Tuning a minibinder against a bacterial polysaccharide deacetylase

The target, a polysaccharide deacetylase family protein from Pseudomonadota (possibly one domain of it): MTFDTGHMGVAPLVAEVLARQQVRATFFGAAERTRTDGDSLDDHWAPWWKARAAEGHEFASHTYDHVYWRGDEPGAEPRFRVRPSAGPTAGRDVTWNAAQYCADIAKAGERLARITGKKPLPLFRAPGGKT

The starting design, a 76-residue minibinder: QNLVRYYIPFEGYEIDIVKDDDGVYLDIKRDGDFPISKRDIYEAVKKSGKFNDPKEVAEVILDFLVKSWKKYLASQ

Folding the sequences together gives this model.
């Protein structure tokens, strides 16, 4: 069972429902803007993430900048047309090479590992896509 | 005017719970490949009788999705 972090608006409700129904989930984390200050992976959300880790949930990357894949570019370099919805290029179409894309995936996983003390699953899920 | 009050990103579904001047509405932007249909979600909310408060609607949908998913996994 999987959840994306989204804007953390339902995060308290999700936690309550999962605990009440005795279900463990995988949370795919990104640094999306929240209704409070900052983003889903900021320090003020760390207690929420740590509690999910203590409850036995698992974690994986959702790309740090919540990156939508828009298409491949012919001729290879740069290779991916993407549109982040978070971070410094939020709302803009940009072209990334593989190293840039992998770095964004890894950044979310590394942040989640630092917060939770758990190694993230060796997979990711991009916004708007299926694995 | 139209405000997305809650967003539920569950198993490839993207469900917005919107409040406007006329009430609370669901915008279910994606069907998953799973046994839970958009119609099943609408019917769960309708059967609950809890459709005036976005937080209650969000909880009804989350309860329904998690219960339905548990049943599906148990049947595999």
């Amino acid at each position: 069972m999987t959840f994306d972090t989204g804007h953390m608006g339902v995060a308290p409700l999700v936690a309550e429902v999962l605990a009440r129904q005795q279900v463990r989930a995988t949370f795919f984390g990104a640094a999306e803007r929240t209704r409070t200050d900052g983003d889903s992976l900021d320090d003020h959300w760390a207690p929420w993430w740590k509690a999910r880790a203590a409850e036995g949930h698992e974690f994986a990357s959702h790309t740090y900048d919540h990156v939508y894949w828009r298409g491949d570019e012919p001729g290879a370099e740069p290779r991916f047309r993407v549109r982040p919805s978070a971070g410094p290029t939020a709302g803009r179409d940009v072209t990334w090479n593989a190293a840039q894309y992998c770095a964004d995936i890894a950044k979310a996983g590394e942040r989640l590992a630092r917060i939770t003390g758990k190694k993230p699953l060796p997979l990711f899920r991009a916004p708007g896509g299926k694995t | 005017q139209n405000l997305v009050r809650y967003y539920i990103p569950f198993e490839g579904y993207e469900i917005d719970i919107v409040k406007d001047d006329d009430g609370v509405y669901l915008d279910i932007k994606r069907d998953g490949d799973f046994p839970i249909s958009k119609r099943d979600i609408y019917e769960a909310v309708k059967k609950s009788g809890k459709f005036n408060d976005p937080k209650e609607v969000a909880e009804v949908i989350l309860d329904f999705l998690v219960k339905s998913w548990k049943k599906y996994l148990a049947s595999q």

The site combined the target's N-terminal stretch, M1 to D4, with a nearby helix carrying L13, V14, V17, L18, R20 and Q21. The binder's first strand and following loop paired with that stretch, while its second helix lay against the target helix. All structures and effects on binding here came from computation, with a score standing in for experiment. Each trial made several replacements in the incumbent, the best design so far.

Trial 1 combined Y6H, F10L, D63T and K70M, and came out behind in the prediction. Binder L10 still touched target M1 and F3, but H6 no longer reached target G9. On the helix, T63 gave up aspartate's salt bridge to target R20 and its hydrogen bonds to Q21, and M70 could not bond to the target backbone as lysine had. Those polar losses were a plausible cause.

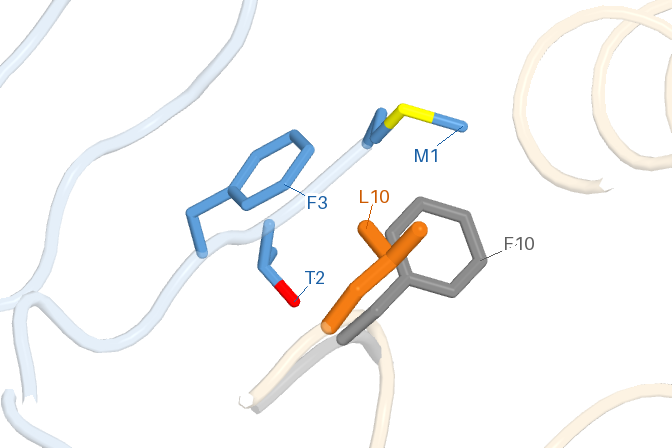
F10L beside target M1, T2 and F3, with the old side chain gray, the new one orange and target residues blue. Throughout, dashed lines are the polar contacts of just the one model drawn; a bond that most other predictions lack is treated as absent in the text.

Trial 2, with E14L, L62S and K70S, was inferior by the score. Binder L62 had rested against target F3, L13 and V14, a greasy patch that small, polar serine hardly reached. S70 lost the bond to the target's Q21 backbone, while position 14 made no lasting contact either way.

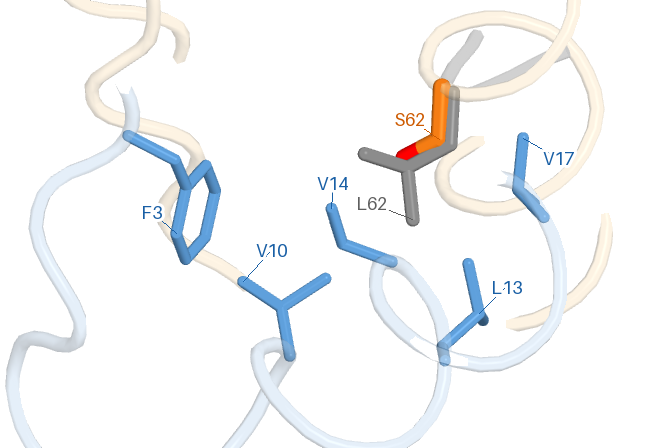
L62S near target F3, L13, V14 and V17.

Trial 3 made P9E, F10T and E11D, and came out ahead in the prediction, so all three were carried forward. Binder T10 traded phenylalanine's contact with target M1 for a hydrogen bond to the T2 backbone, still touching F3. The shorter D11 preserved the bonds to target T2, and E9 stayed backbone-paired with target D4 despite their like charges. The binder helix also picked up contacts with target L13, V17 and V23, so no single replacement could claim the gain.

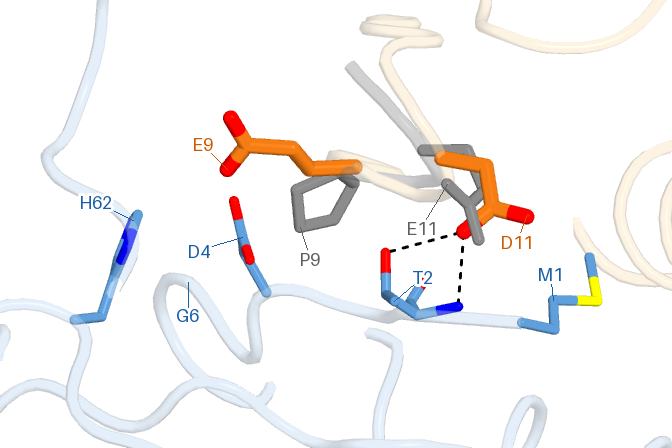
E11D and P9E alongside target M1, T2 and D4.

In trial 4, T10F, D11A, I36V and K67E gave a design inferior by the score. Restoring phenylalanine removed the new bond to target T2, and alanine, with no polar side chain, held T2 only through its backbone. Binder E67 made less contact with target Q21, and position 36 lay off the interface. Weaker bonding around target T2 probably contributed.

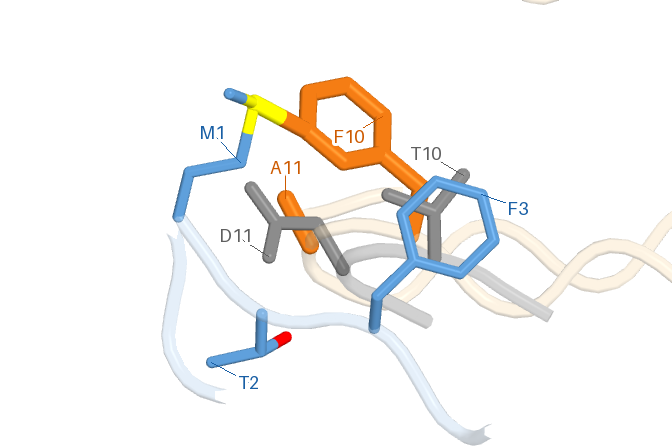
T10F and D11A next to target M1, T2 and F3.

E59F, L65I, V66L and K70H, tested in trial 5, fell far behind in the prediction. Binder L66 and H70 kept their predecessors' partners, and I65 remained marginal. The clearest change involved target R20: uncharged F59 touched it but could not form a salt bridge, and binder D63 lost its bridge too. That left the arginine without its acidic partners, a likely cost.

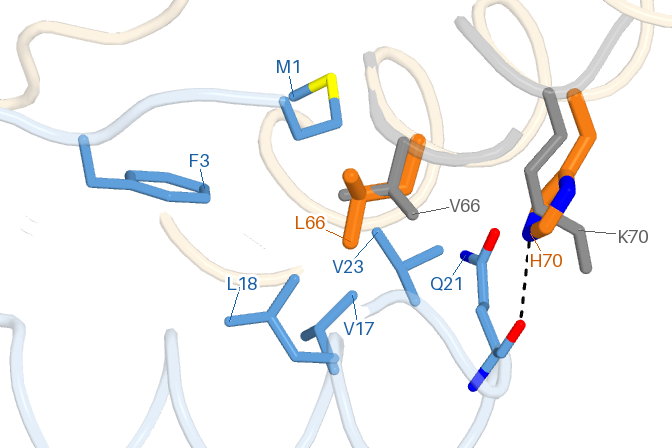
V66L and K70H against target M1, V17, L18, Q21 and V23.

Trial 6 brought D11E, K29E, L65F and K67D, and was inferior by the score. Binder E11 still bonded to target T2, but their backbone pairing lapsed, and D67 only grazed target Q21. Positions 29 and 65 offered little contact before or after. Glutamate had managed that pairing in the starting design, so its length alone was no explanation.

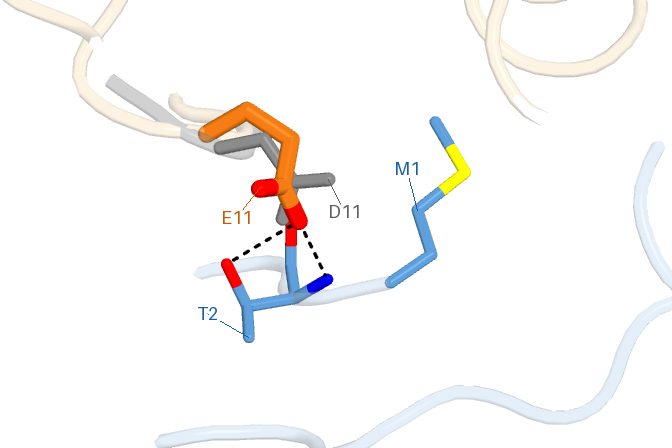
D11E beside target M1 and T2.

Trial 7 introduced V4A, E9F, L62G and K67H, and ended far behind in the prediction. Binder F9 and H67 kept their backbone bonds, and A4 lost only a glancing contact. G62, lacking a side chain, abandoned target L13 and V14, and glycine also tends to destabilize helices. Binder D11's backbone pairing with target T2 disappeared as well.

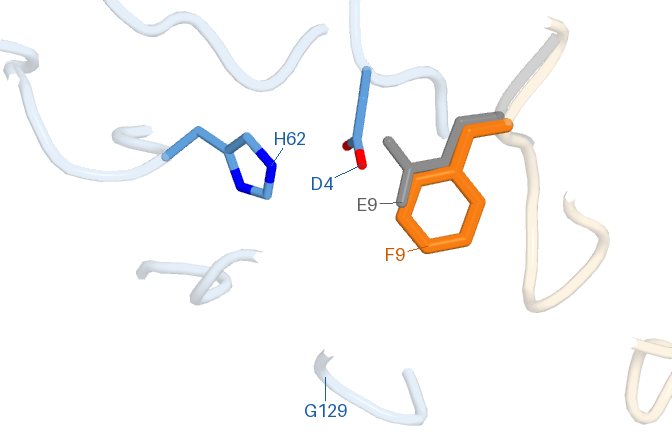
E9F near target D4, H62 and G129.

With R5D, T10V, D11Y and W69I, trial 8 was far inferior by the score. The complex could not be modelled reliably, so the new contacts were unknown. In the incumbent, binder R5 had bonded through its backbone to target R35, T10 and D11 had held target T2, and W69 had covered target M1 and V23.

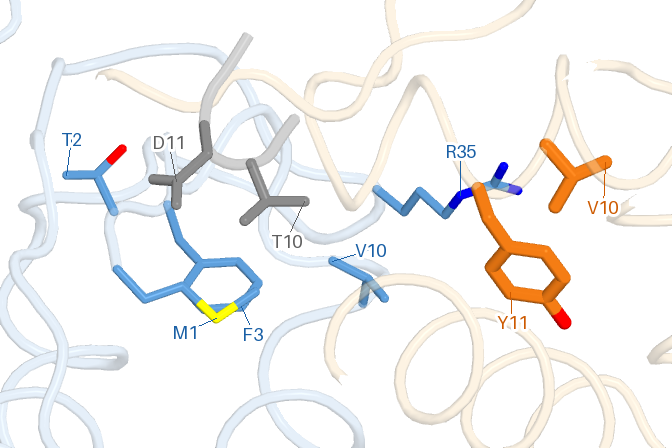
D11Y and T10V near target M1, T2 and F3, with the variant laid onto the earlier design's pose.

Trial 9 tried Y6Q, T10V, V66W and K67F, and came out far behind in the prediction, again without a trustworthy placement. Binder V66 had nestled among target M1, V17, L18, Q21 and V23. Tryptophan may have been too bulky there, though the other replacements could also have been responsible.

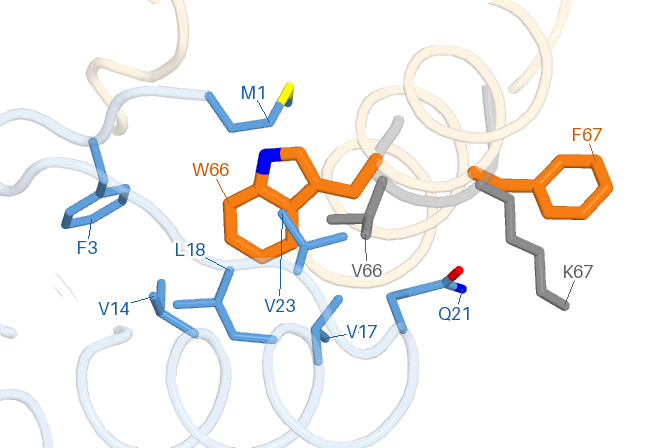
V66W and K67F by target V17, L18, Q21 and V23.

Trial 10 carried E9P, L65F, V66T and K67H, and proved far inferior by the score. Binder T66, similar to valine in size but polar, lost target L18 and V23, and H67 let go of target Q21. P9 kept its pairing with target D4, and F65 stayed peripheral. The hydroxyl at 66 probably suited its hydrophobic surroundings poorly.

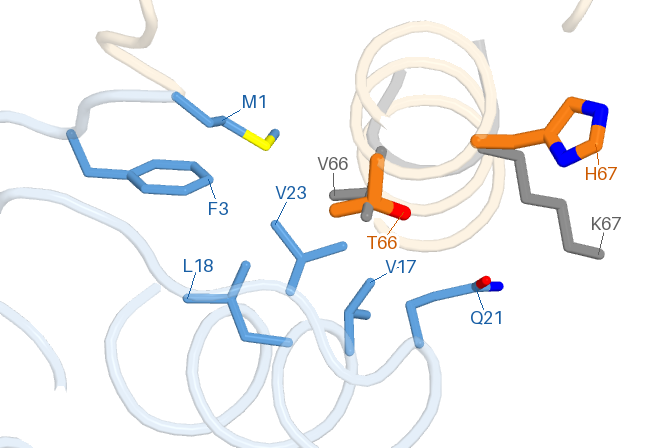
V66T and K67H near target V17, L18, Q21 and V23.

Trial 11, with Q1G, D16E, K67S and W69Y, was superior by the score and became the incumbent. Binder S67 added a side-chain hydrogen bond to target Q21. Y69 kept tryptophan's contacts with target M1 and V23 while bonding to the M1 backbone, and unchanged Y7 now touched target H7. Binder positions 1 and 16 stayed clear of the target, making the added bonds a reasonable, though unproven, explanation.

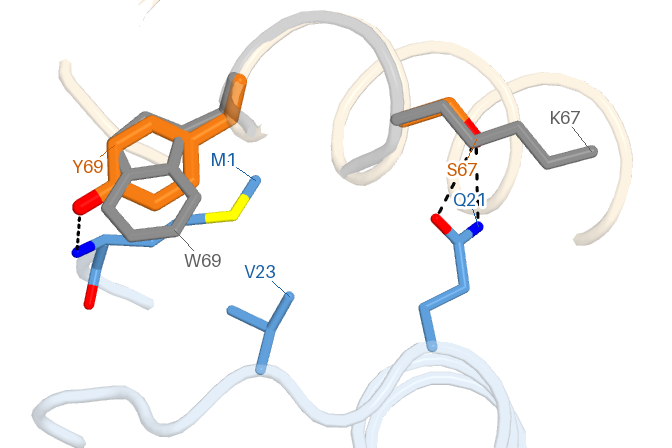
W69Y and K67S with target M1, Q21 and V23.

In trial 12, Y6R, Y7M, E9A and K55A came out behind in the prediction. Binder A9 relieved the like-charge pairings with target D4 and E32, but R6 created another with target R35 and lost G9. M7 left target H7, and A55 scarcely reached target L13. Any relief was apparently outweighed.

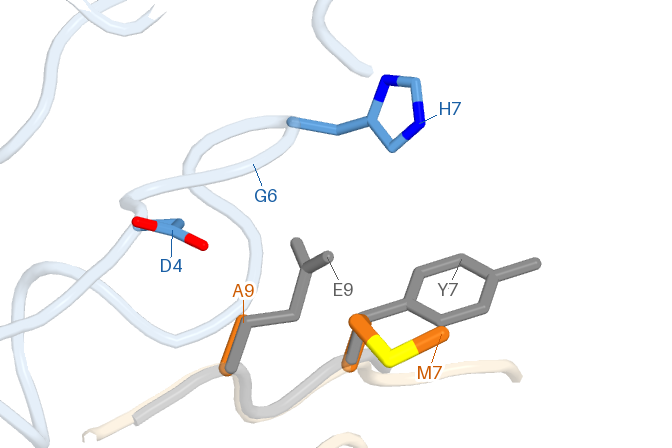
E9A and Y7M near target D4, G6 and H7.

Y7P, E9P and D31E made trial 13 far inferior by the score. Binder P7 shifted from target H7 to G6, P9 added contacts with target V10 and V14, and E31 made none. Meanwhile binder Y6 lost target G9 and V10, and T10 lost its bond to target T2. Two nearby prolines may have distorted the strand.

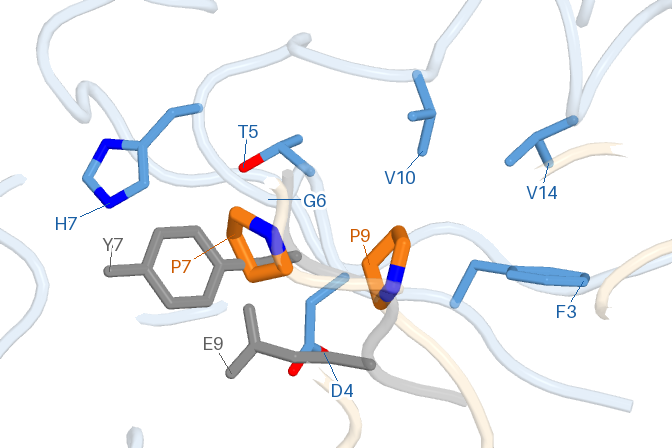
E9P and Y7P along target D4, G6, H7, V10 and V14.

Trial 14 combined Y6V, D11F, L62Y and S67Y, and landed far behind in the prediction. Binder F11 and Y67 kept their backbone bonds but lost the side-chain bonds to target T2 and Q21, respectively. The larger Y62 exchanged target L13 for V10, and V6 only brushed the target. New hydrogen bonds to target H62, H66 and Y68 evidently did not compensate.

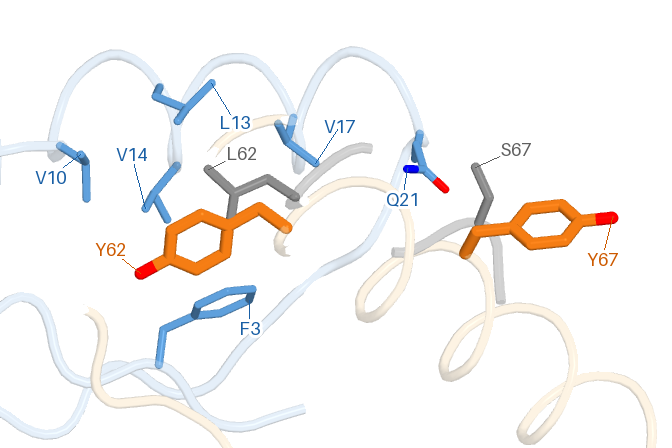
L62Y and S67Y near target F3, V10, L13, V17 and Q21.

Trial 15, comprising Y6D, D11P and E59G, was far inferior by the score. The binder shifted on the target. Its P11, with neither a backbone NH nor a carboxylate, lost all bonding to target T2 and sat against F3, D4 and T5 instead. Binder D6 made no lasting contact, and G59 forfeited the salt bridge to target R20.

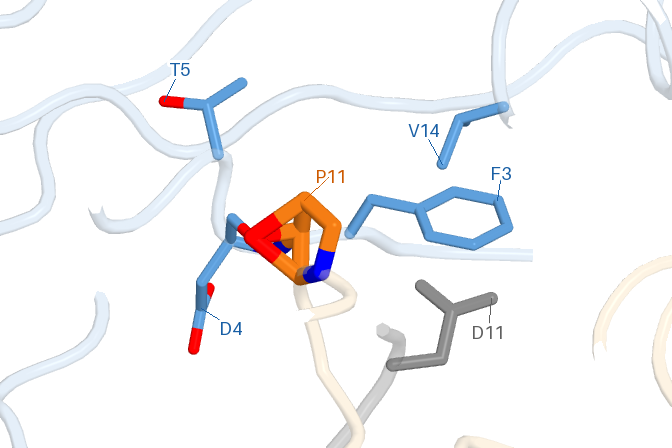
D11P beside target F3, D4 and T5, with the old binder laid onto the new pose.

In trial 16, E9S, T10H and E14R came out far behind in the prediction. Binder S9 removed the like-charge pairings and added a hydrogen bond to target D4. H10 kept the bond to target T2 and gained M1, while R14 remained off the interface. These contacts did not explain the drop.

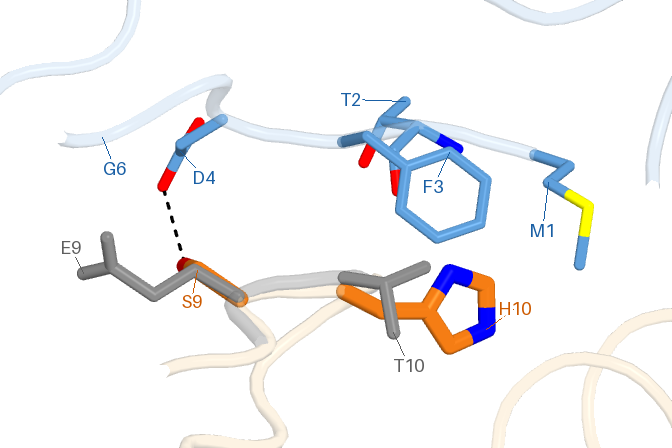
E9S and T10H alongside target M1, T2, F3 and D4.

The best design was therefore that of trial 11, carrying Q1G, P9E, F10T, E11D, D16E, K67S and W69Y. It was far superior to the start by the score, with a confidently predicted interface.

Its sequence: GNLVRYYIETDGYEIEIVKDDDGVYLDIKRDGDFPISKRDIYEAVKKSGKFNDPKEVAEVILDFLVSSYKKYLASQ

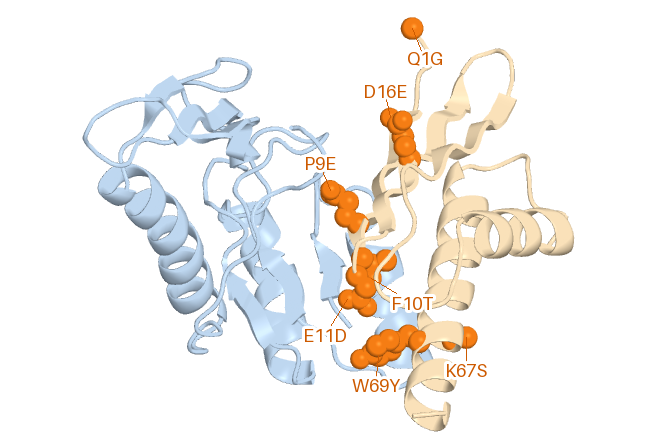
The final complex, with the target pale blue, the binder pale orange and side chains that differ from the start as orange spheres.

The predictions favored a binder strand paired with target T2 and D4, with compact polar side chains, T10 and D11, bonding to T2, and tyrosines at 6 and 7 covering the adjoining target loop. On the binder helix they favored aliphatic L62 and V66 against the hydrophobic patch, and acidic E59 and D63 facing target R20. Binder D63, S67 and K70 supplied hydrogen bonds to target Q21, while Y69 offered both a ring and a hydrogen bond to target M1.

Designs fared worse in the predictions when they shrank, enlarged or added polarity to binder positions 62 or 66, removed the acids facing target R20, gave up side-chain bonds to target T2, or put proline at binder position 7 or 11. Since replacements always came in groups, these preferences remain inferences.